# Substitutions in an antibody Fv against a Corynebacterium cupin

Our target was a cupin domain-containing protein from Corynebacterium ammoniagenes.

Target sequence: MVEFASAPRVDLGGAGIVERLITPPTQRDIQIIHMTVDGHGHGEEEPYTMNCTTESVHVITGSFVVRTSAEEFTLAAGDTLTFPGAEPHTWRNPTGEKAEVLWVLTGVS

Starting Fv, with heavy chain (HC) and light chain (LC) each numbered sequentially: VH: QVQLVESGGGLVKPGGSLRLSCVSSGFTDIVFYSSWVRQAPGGGLEWVANIKVFRNKEYYVDSVKGRFTSSRDNTKNSLFLQLNSLRAEDTGIYYCTREGYIDENWGQGTLVTVSS VL: DVVLTQSPLSLPVILGQPASISCRSSQSLLDSEGDTLLNWFQQRPGQSPRRLIYKVSNRDSGVPERFSGSGSGTDFTLEISRVEAEDVGIYYCMQSLQLPYTFGQGTKVEIK

The two are predicted to dock like this:
């Protein structure tokens, strides 16, 4: 069990964000990262991939944009986007309001 | 217990190449970051490469950009550092490091000597 | 790059007496969460570096209580309350706020 208040911060890159690992770090099958994004916060400009089989992003509050190699997805609260870990992507908060998202990673290597 | 073992160091002439390996075992958590740190003769420590394992993202200190390249083989728990276009100032002991949530570990180091 | 300046660079010590090492940063090491990302490492003769202290004052597991860290802003101190023979080696401060991570020059601790 991981308490959110003591969940470790991780630095996976980006600006205007806070990322915390909210799953046990010994669990390789699945990891969940909680991310808050300040208004106009963003990932790195160059698209990147993740060392996992599949990743999903779920929006808890606010708005969130994910850009893959082929297209751009605008997500509202409650929306989920799922794509392969090998899919180059980046992201941003397109609004001036804070957003809150979960990243779910399966098959973390 | 977590272990990191470096290998692949040796004596090489300026302009030459080496490939360093770091094999890890005994870890119980996911790896967030791995790094290569070198120690010059006389003791100075320099963080040469930082690898954000989750993101397939690598950062290099300016003095080695374009010459050093890191890679991984997760099936063998191995991290590699390809050293190209070596210079005398690259001489030192090269350590690999691993940082997870629970553990931070350093290997024993492998000596790289660049001399004509 | 963040520059860390240690003082002194050579520190002869007497067994059982206190010792102190200073580290000054060229900029604040405070992150957006309110943590100050200054660390202390020890390297005993013939061994790899080992982290002693993280986030200014937190001892790593297995680090003796005689080691303590303090400081704020840009000025930091590592103290050894009673030096023991096993404390001989080189001590480094290190910042993990921004890439590239950087070390101080090192302080060589020797028994008089």

All structures and binding effects here were computed, and only experiments could confirm them.

## HC Y33R

We began in CDR-H1, where HC Y33 lay against target D11 and hydrogen-bonded to its backbone. With arginine there, the variant was inferior by the score, and the starting design remained the parent sequence. No reliable pose emerged, so we could only infer that a positive charge near D11 was a poor substitute for the ring and its hydrogen bond.

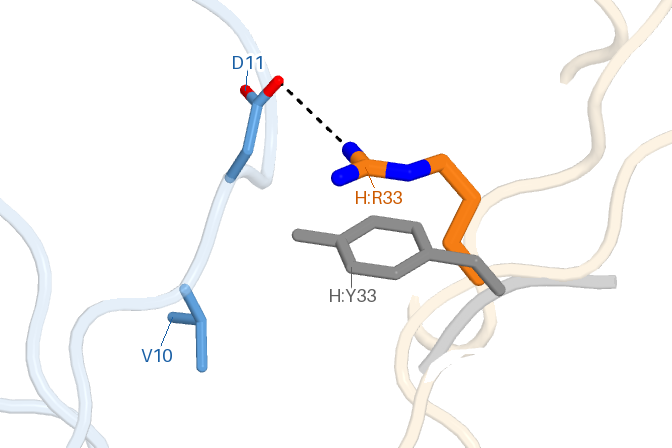
HC Y33R beside target V10 and D11, with the old side chain gray, the new one orange and target residues blue. Here and below, any dashes link polar atoms that lie close in one sampled model; the discussion ignores those that don't recur across predictions.

## HC Y33P, HC N56L and LC E33T

These substitutions replaced HC Y33 at target D11, HC N56, which hydrogen-bonded to target T49, and LC E33, which rested against target R9. The predicted effect was strongly negative. The complex could not be modelled with confidence. Proline and leucine lack the old side chains' hydrogen-bonding groups, but no single change could be blamed.

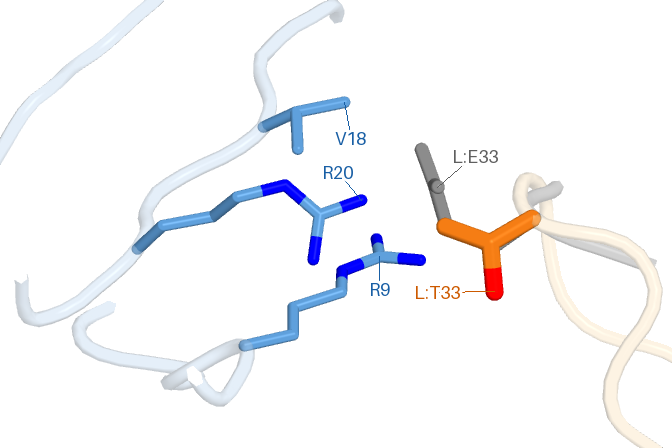
LC E33T near target R9, V18 and R20, with the variant laid onto the earlier design's pose.

## HC F54L

In CDR-H2, HC F54 sat among target L12, I33, M50 and V108, and made a backbone hydrogen bond with N51. Leucine left the score essentially unchanged, so the parent sequence stayed. It kept that bond and touched target L12, M50 and L105, suggesting that this hydrophobic patch did not require an aromatic ring.

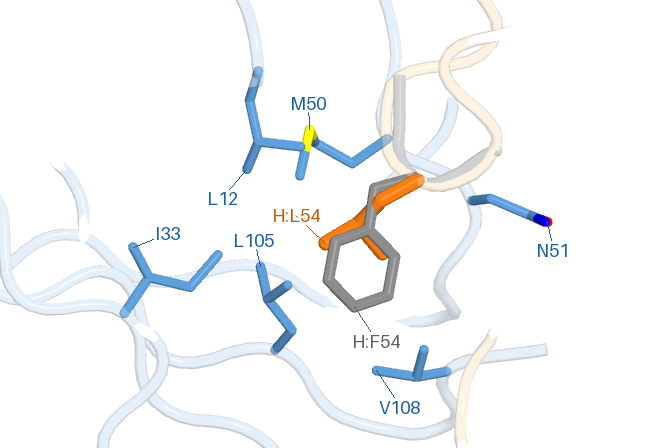
HC F54L among target L12, I33, M50, N51, L105 and V108.

## HC F54L and HC R55S

Here the same leucine came with a substitution next door. HC R55 had hydrogen-bonded to the backbone of target L12 and G13, leaned on Y48 and formed a salt bridge with E44. The pair was predicted to stabilize the complex and became the parent sequence.

Serine retained the bond to target L12 and contact with L12 and Y48. Since leucine alone had been neutral, the gain probably came from serine. Perhaps arginine's bulk had cost more than its salt bridge returned.

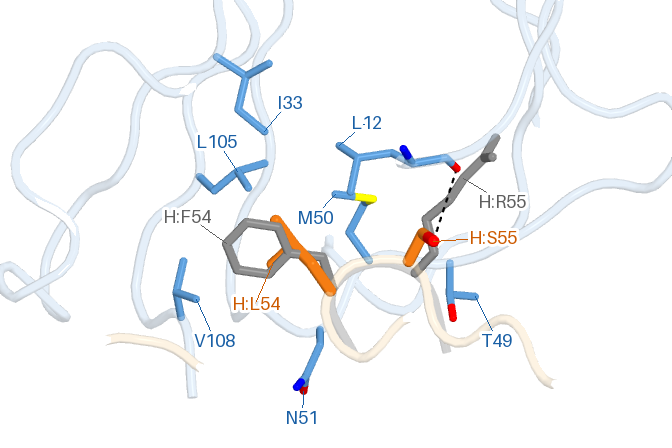
HC F54L and HC R55S with target L12, I33, T49, M50, N51, L105 and V108.

## LC L37Y

LC L37, in CDR-L1, had no consistent contact with the target. The tyrosine variant proved superior by the score, and we carried it forward. The new ring only grazed target R9, but LC D31 and LC D35 gained salt bridges to that arginine while LC E33 lost one. HC F32 also reached target P8. The benefit seemed indirect, possibly from positioning the acidic loop around R9.

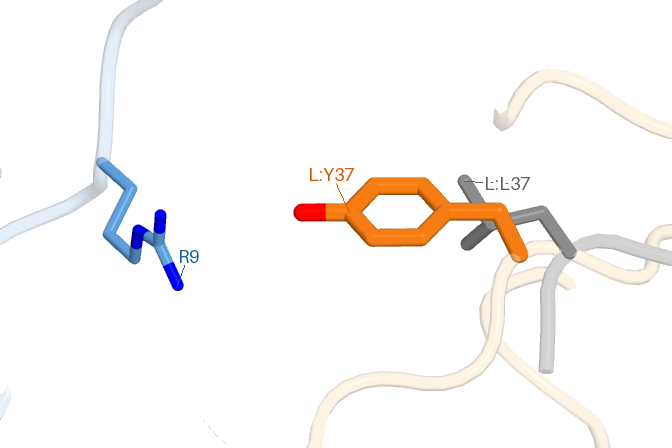
LC L37Y near target R9.

## HC I30Y, HC V53S and HC K57Y

HC I30 had nestled against target L21, P25 and Q31, with a backbone bond to P25. HC V53 had brushed target N51, and HC K57 had lain along target E44 and Y48. Together, the substitutions were predicted to destabilize the complex greatly.

HC Y30 kept the backbone bond but shifted to target T26 and R28, HC S53 made a backbone bond with N51, and HC Y57 touched only E44. HC S55 also lost its hold on target L12. The ring at position 30 may have been too large, though it was never tested alone.

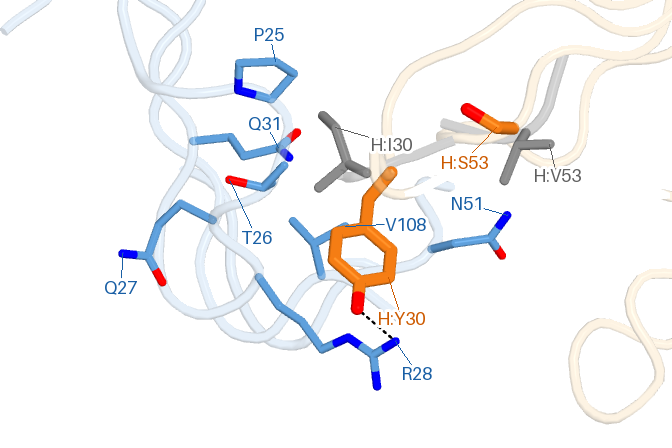
HC I30Y and HC V53S with target P25, T26, Q27, R28, Q31, N51 and V108.

## HC Y33E

We returned to HC Y33, the partner of target D11, this time with glutamate. The variant was far inferior by the score. Glutamate made no lasting target contact, and HC interactions with target P8, L12 and T49 were also lost. Repulsion from D11 may have contributed, but since both charges had fared poorly, losing tyrosine's fit was the simpler explanation.

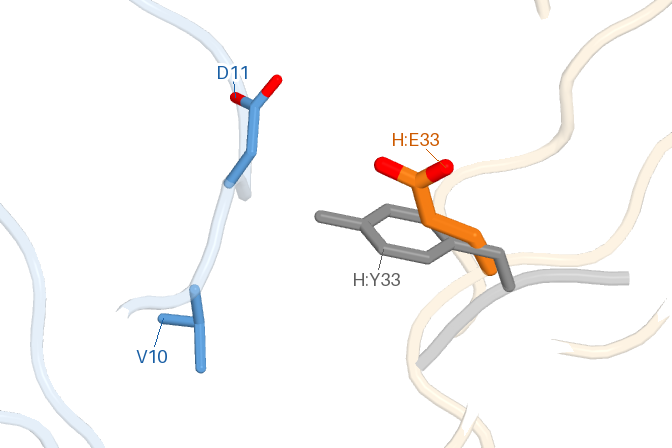
HC Y33E beside target V10 and D11.

## LC E33Q

LC E33 now lay against target R9 and V18. Swapping it for glutamine had a neutral predicted effect, and we kept the parent sequence. Glutamine touched the same residues, so the charge seemed dispensable, perhaps because LC D31 and LC D35 already paired with R9.

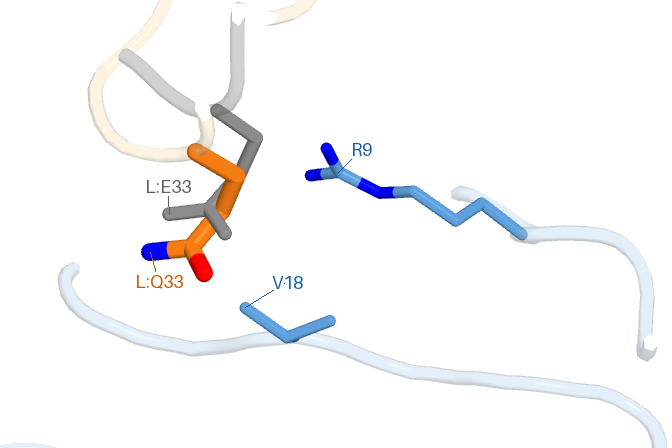
LC E33Q beside target R9 and V18.

## HC F32Y, HC V53I and HC S55T

Before these substitutions, HC F32 covered target P8, V10 and L21, HC V53 skimmed target N51, and HC S55 met target L12 and Y48, bonding to the L12 backbone. The predicted effect was sharply negative.

HC Y32 left target P8 and L21 and hydrogen-bonded to the D11 backbone, while HC Y33 lost its own bond there. HC I53 made a backbone bond with target N51, and HC T55 added contact with M50 but lost the L12 bond. HC N56 also lost its bonds to target T49. The new contacts apparently displaced more useful ones, though the individual causes remained unresolved.

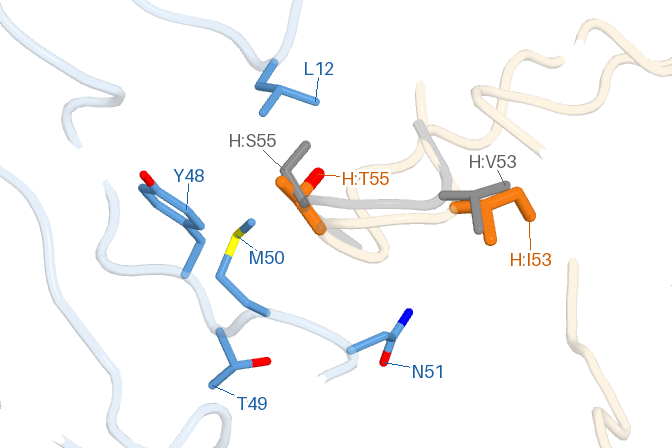
HC S55T and HC V53I with target L12, Y48, T49, M50 and N51.

## HC S55G

Next, glycine replaced HC S55, which touched target L12 and Y48 and bonded to the L12 backbone. This was predicted to destabilize the complex severely, and no dependable pose was found. Removing the side chain probably sacrificed packing and made the loop more flexible.

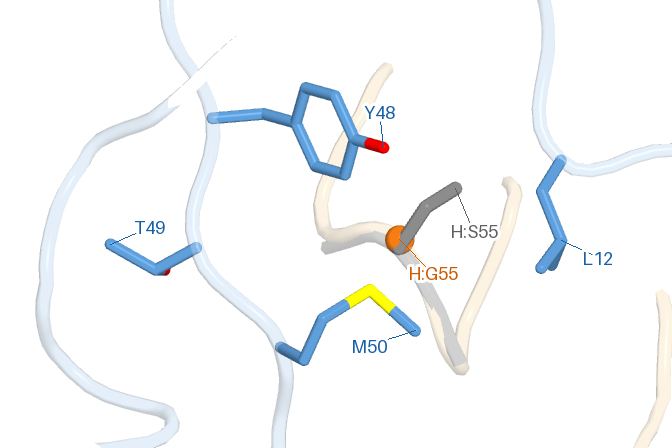
HC S55G near target L12, Y48, T49 and M50.

## HC S55A

Alanine then replaced the same serine beside target L12 and Y48. The predicted effect was positive, and this variant became the parent sequence. Alanine kept both contacts without the hydrogen bond, and HC K57 gained a salt bridge with target E44. Considering arginine, serine and glycine too, a methyl group seemed enough to fill this largely nonpolar spot without crowding it.

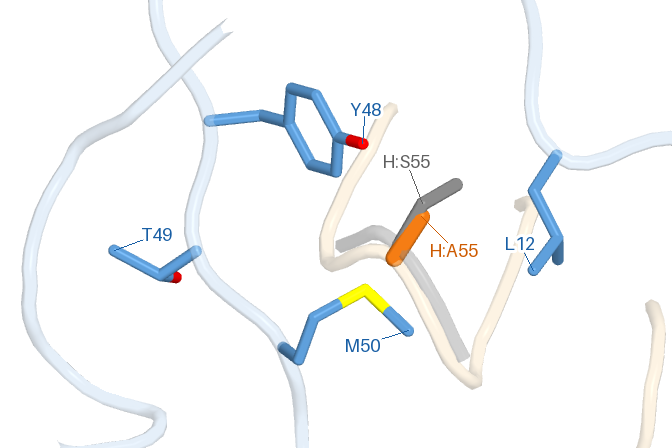
HC S55A near target L12, Y48, T49 and M50.

## HC I30V, HC A55M and LC Y101H

HC I30 had been touching target P25, Q31 and V108, and HC A55 target L12 and Y48. LC Y101, in CDR-L3, had no regular target partner. By the score, the variant was greatly inferior.

HC V30 kept its backbone bond to target P25 but traded packing there for R28. HC M55 extended to target E44 and M50, and LC H101 stayed unengaged. Elsewhere, HC residues lost interactions with target L21, L12 and the T49 backbone. Crowding at position 55 was plausible, but was not isolated.

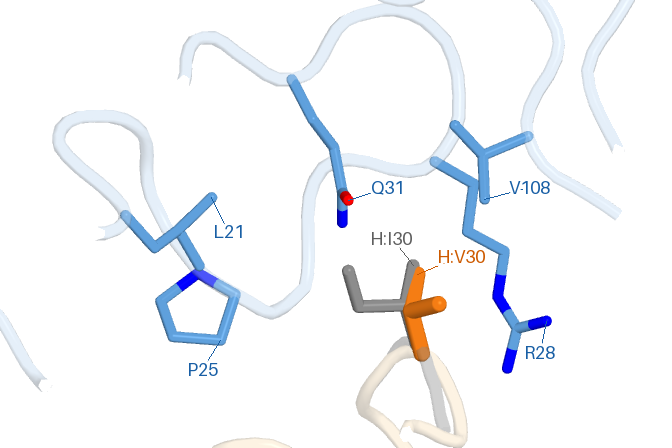
HC I30V with target L21, P25, R28, Q31 and V108.

## HC F27L, HC L54M and HC Y101S

HC F27 had only a glancing contact with target R28. HC L54 sat against target L12, M50 and L105, and HC Y101, in CDR-H3, against target P8 and P25. The combination was predicted to stabilize the complex, and all three substitutions entered the parent sequence.

HC L27 still grazed target R28, HC M54 kept L12 and the backbone bond with N51, and HC S101 kept only P8. Meanwhile HC I30, HC N56 and HC N74 gained packing with target L21, N51 and S109, respectively. The loops may have settled more closely, but the contacts did not show which substitution mattered.

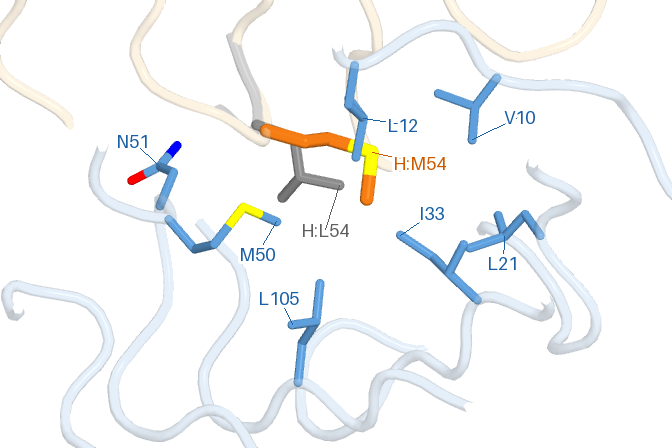
HC L54M among target V10, L12, L21, I33, M50, N51 and L105.

## HC Y59K

HC Y59 hydrogen-bonded to target E44. Putting lysine there had a strongly negative predicted effect. Despite its complementary charge, lysine found no stable partner. HC M54 gained contacts, but HC D29 lost its bond with target R28, and HC I30 slipped off target L21 and P25. The rigid tyrosine probably placed its hydrogen-bond donor more precisely.

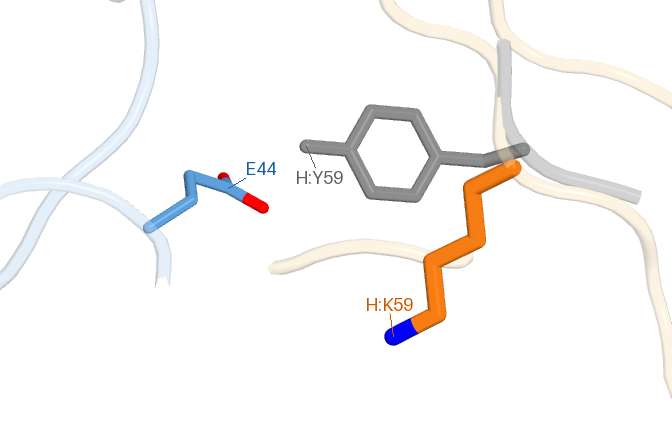
HC Y59K near target E44.

## HC D29E and LC D31L

HC D29 rested on target P25 and made a backbone hydrogen bond with R28, while LC D31 formed a salt bridge with target R9. The double variant came out far inferior by the score. HC E29 kept P25 but lost the bond, and LC L31 touched R9 with no charge to pair. HC I30 also left target L21, P25 and Q31. Either lost polar interaction could have contributed.

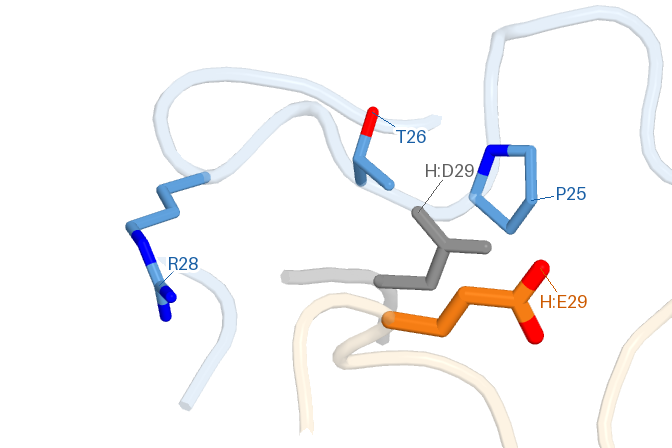
HC D29E with target P25, T26 and R28.

## HC N56D

HC N56 hydrogen-bonded to both the side chain and backbone of target T49, and lay against N51. Aspartate was predicted to destabilize the complex, so we retained asparagine. HC D56 still bonded to T49, now partly through its own backbone, but no longer touched N51, and HC M54 lost target L12. The site seemed to prefer a neutral amide, which can donate hydrogen bonds as well as accept them.

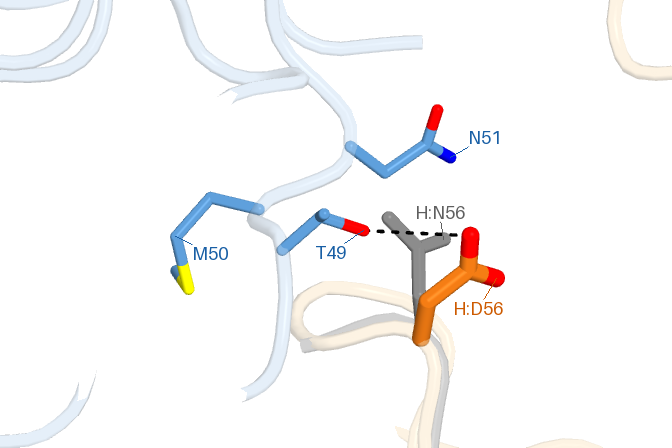
HC N56D beside target T49, M50 and N51.

## What the predictions favored

The best design carried HC F27L, F54M, R55A and Y101S, with LC L37Y. It was far superior to the start by the score, and its interface was modelled with confidence.

Final sequence: VH: QVQLVESGGGLVKPGGSLRLSCVSSGLTDIVFYSSWVRQAPGGGLEWVANIKVMANKEYYVDSVKGRFTSSRDNTKNSLFLQLNSLRAEDTGIYYCTREGSIDENWGQGTLVTVSS VL: DVVLTQSPLSLPVILGQPASISCRSSQSLLDSEGDTYLNWFQQRPGQSPRRLIYKVSNRDSGVPERFSGSGSGTDFTLEISRVEAEDVGIYYCMQSLQLPYTFGQGTKVEIK

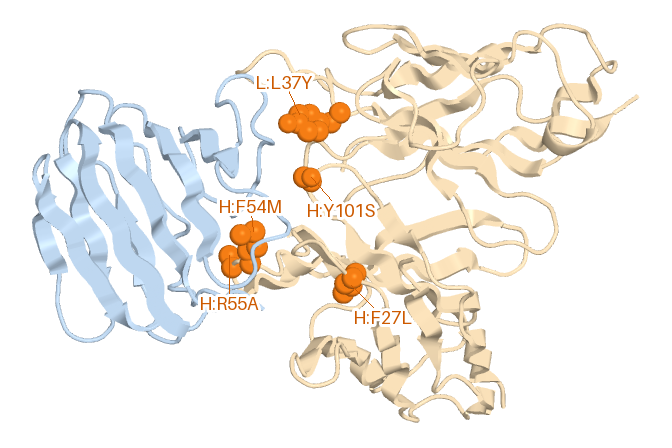
The whole final complex, with the target pale blue, the binder pale orange and side chains that differ from the start as orange spheres.

For this target, the predictions favored a heavy chain that combined nonpolar packing with well-placed hydrogen bonds. In CDR-H1, HC D29 and HC I30 held the target's P25 to Q31 stretch, HC F32 covered V10 and L21, and HC Y33 bonded to D11, which also paired with HC K52.

In CDR-H2, they favored a hydrophobic residue at HC 54 and a small one, ideally alanine, at HC 55 against target L12 and Y48. Neutral hydrogen-bonding side chains suited HC N56 at target T49 and HC Y59 at target E44. On the light chain, they favored aspartates at LC 31 and 35 around target R9, with tyrosine at LC 37, while LC 33 tolerated glutamine.

The substitutions to avoid were charged residues at HC 33, glycine or a return to arginine at HC 55, aspartate at HC 56 and lysine at HC 59. Changes at HC 29, 30, 32, 53 and 57 and at LC 31 called for caution, although they had fared poorly only in combinations.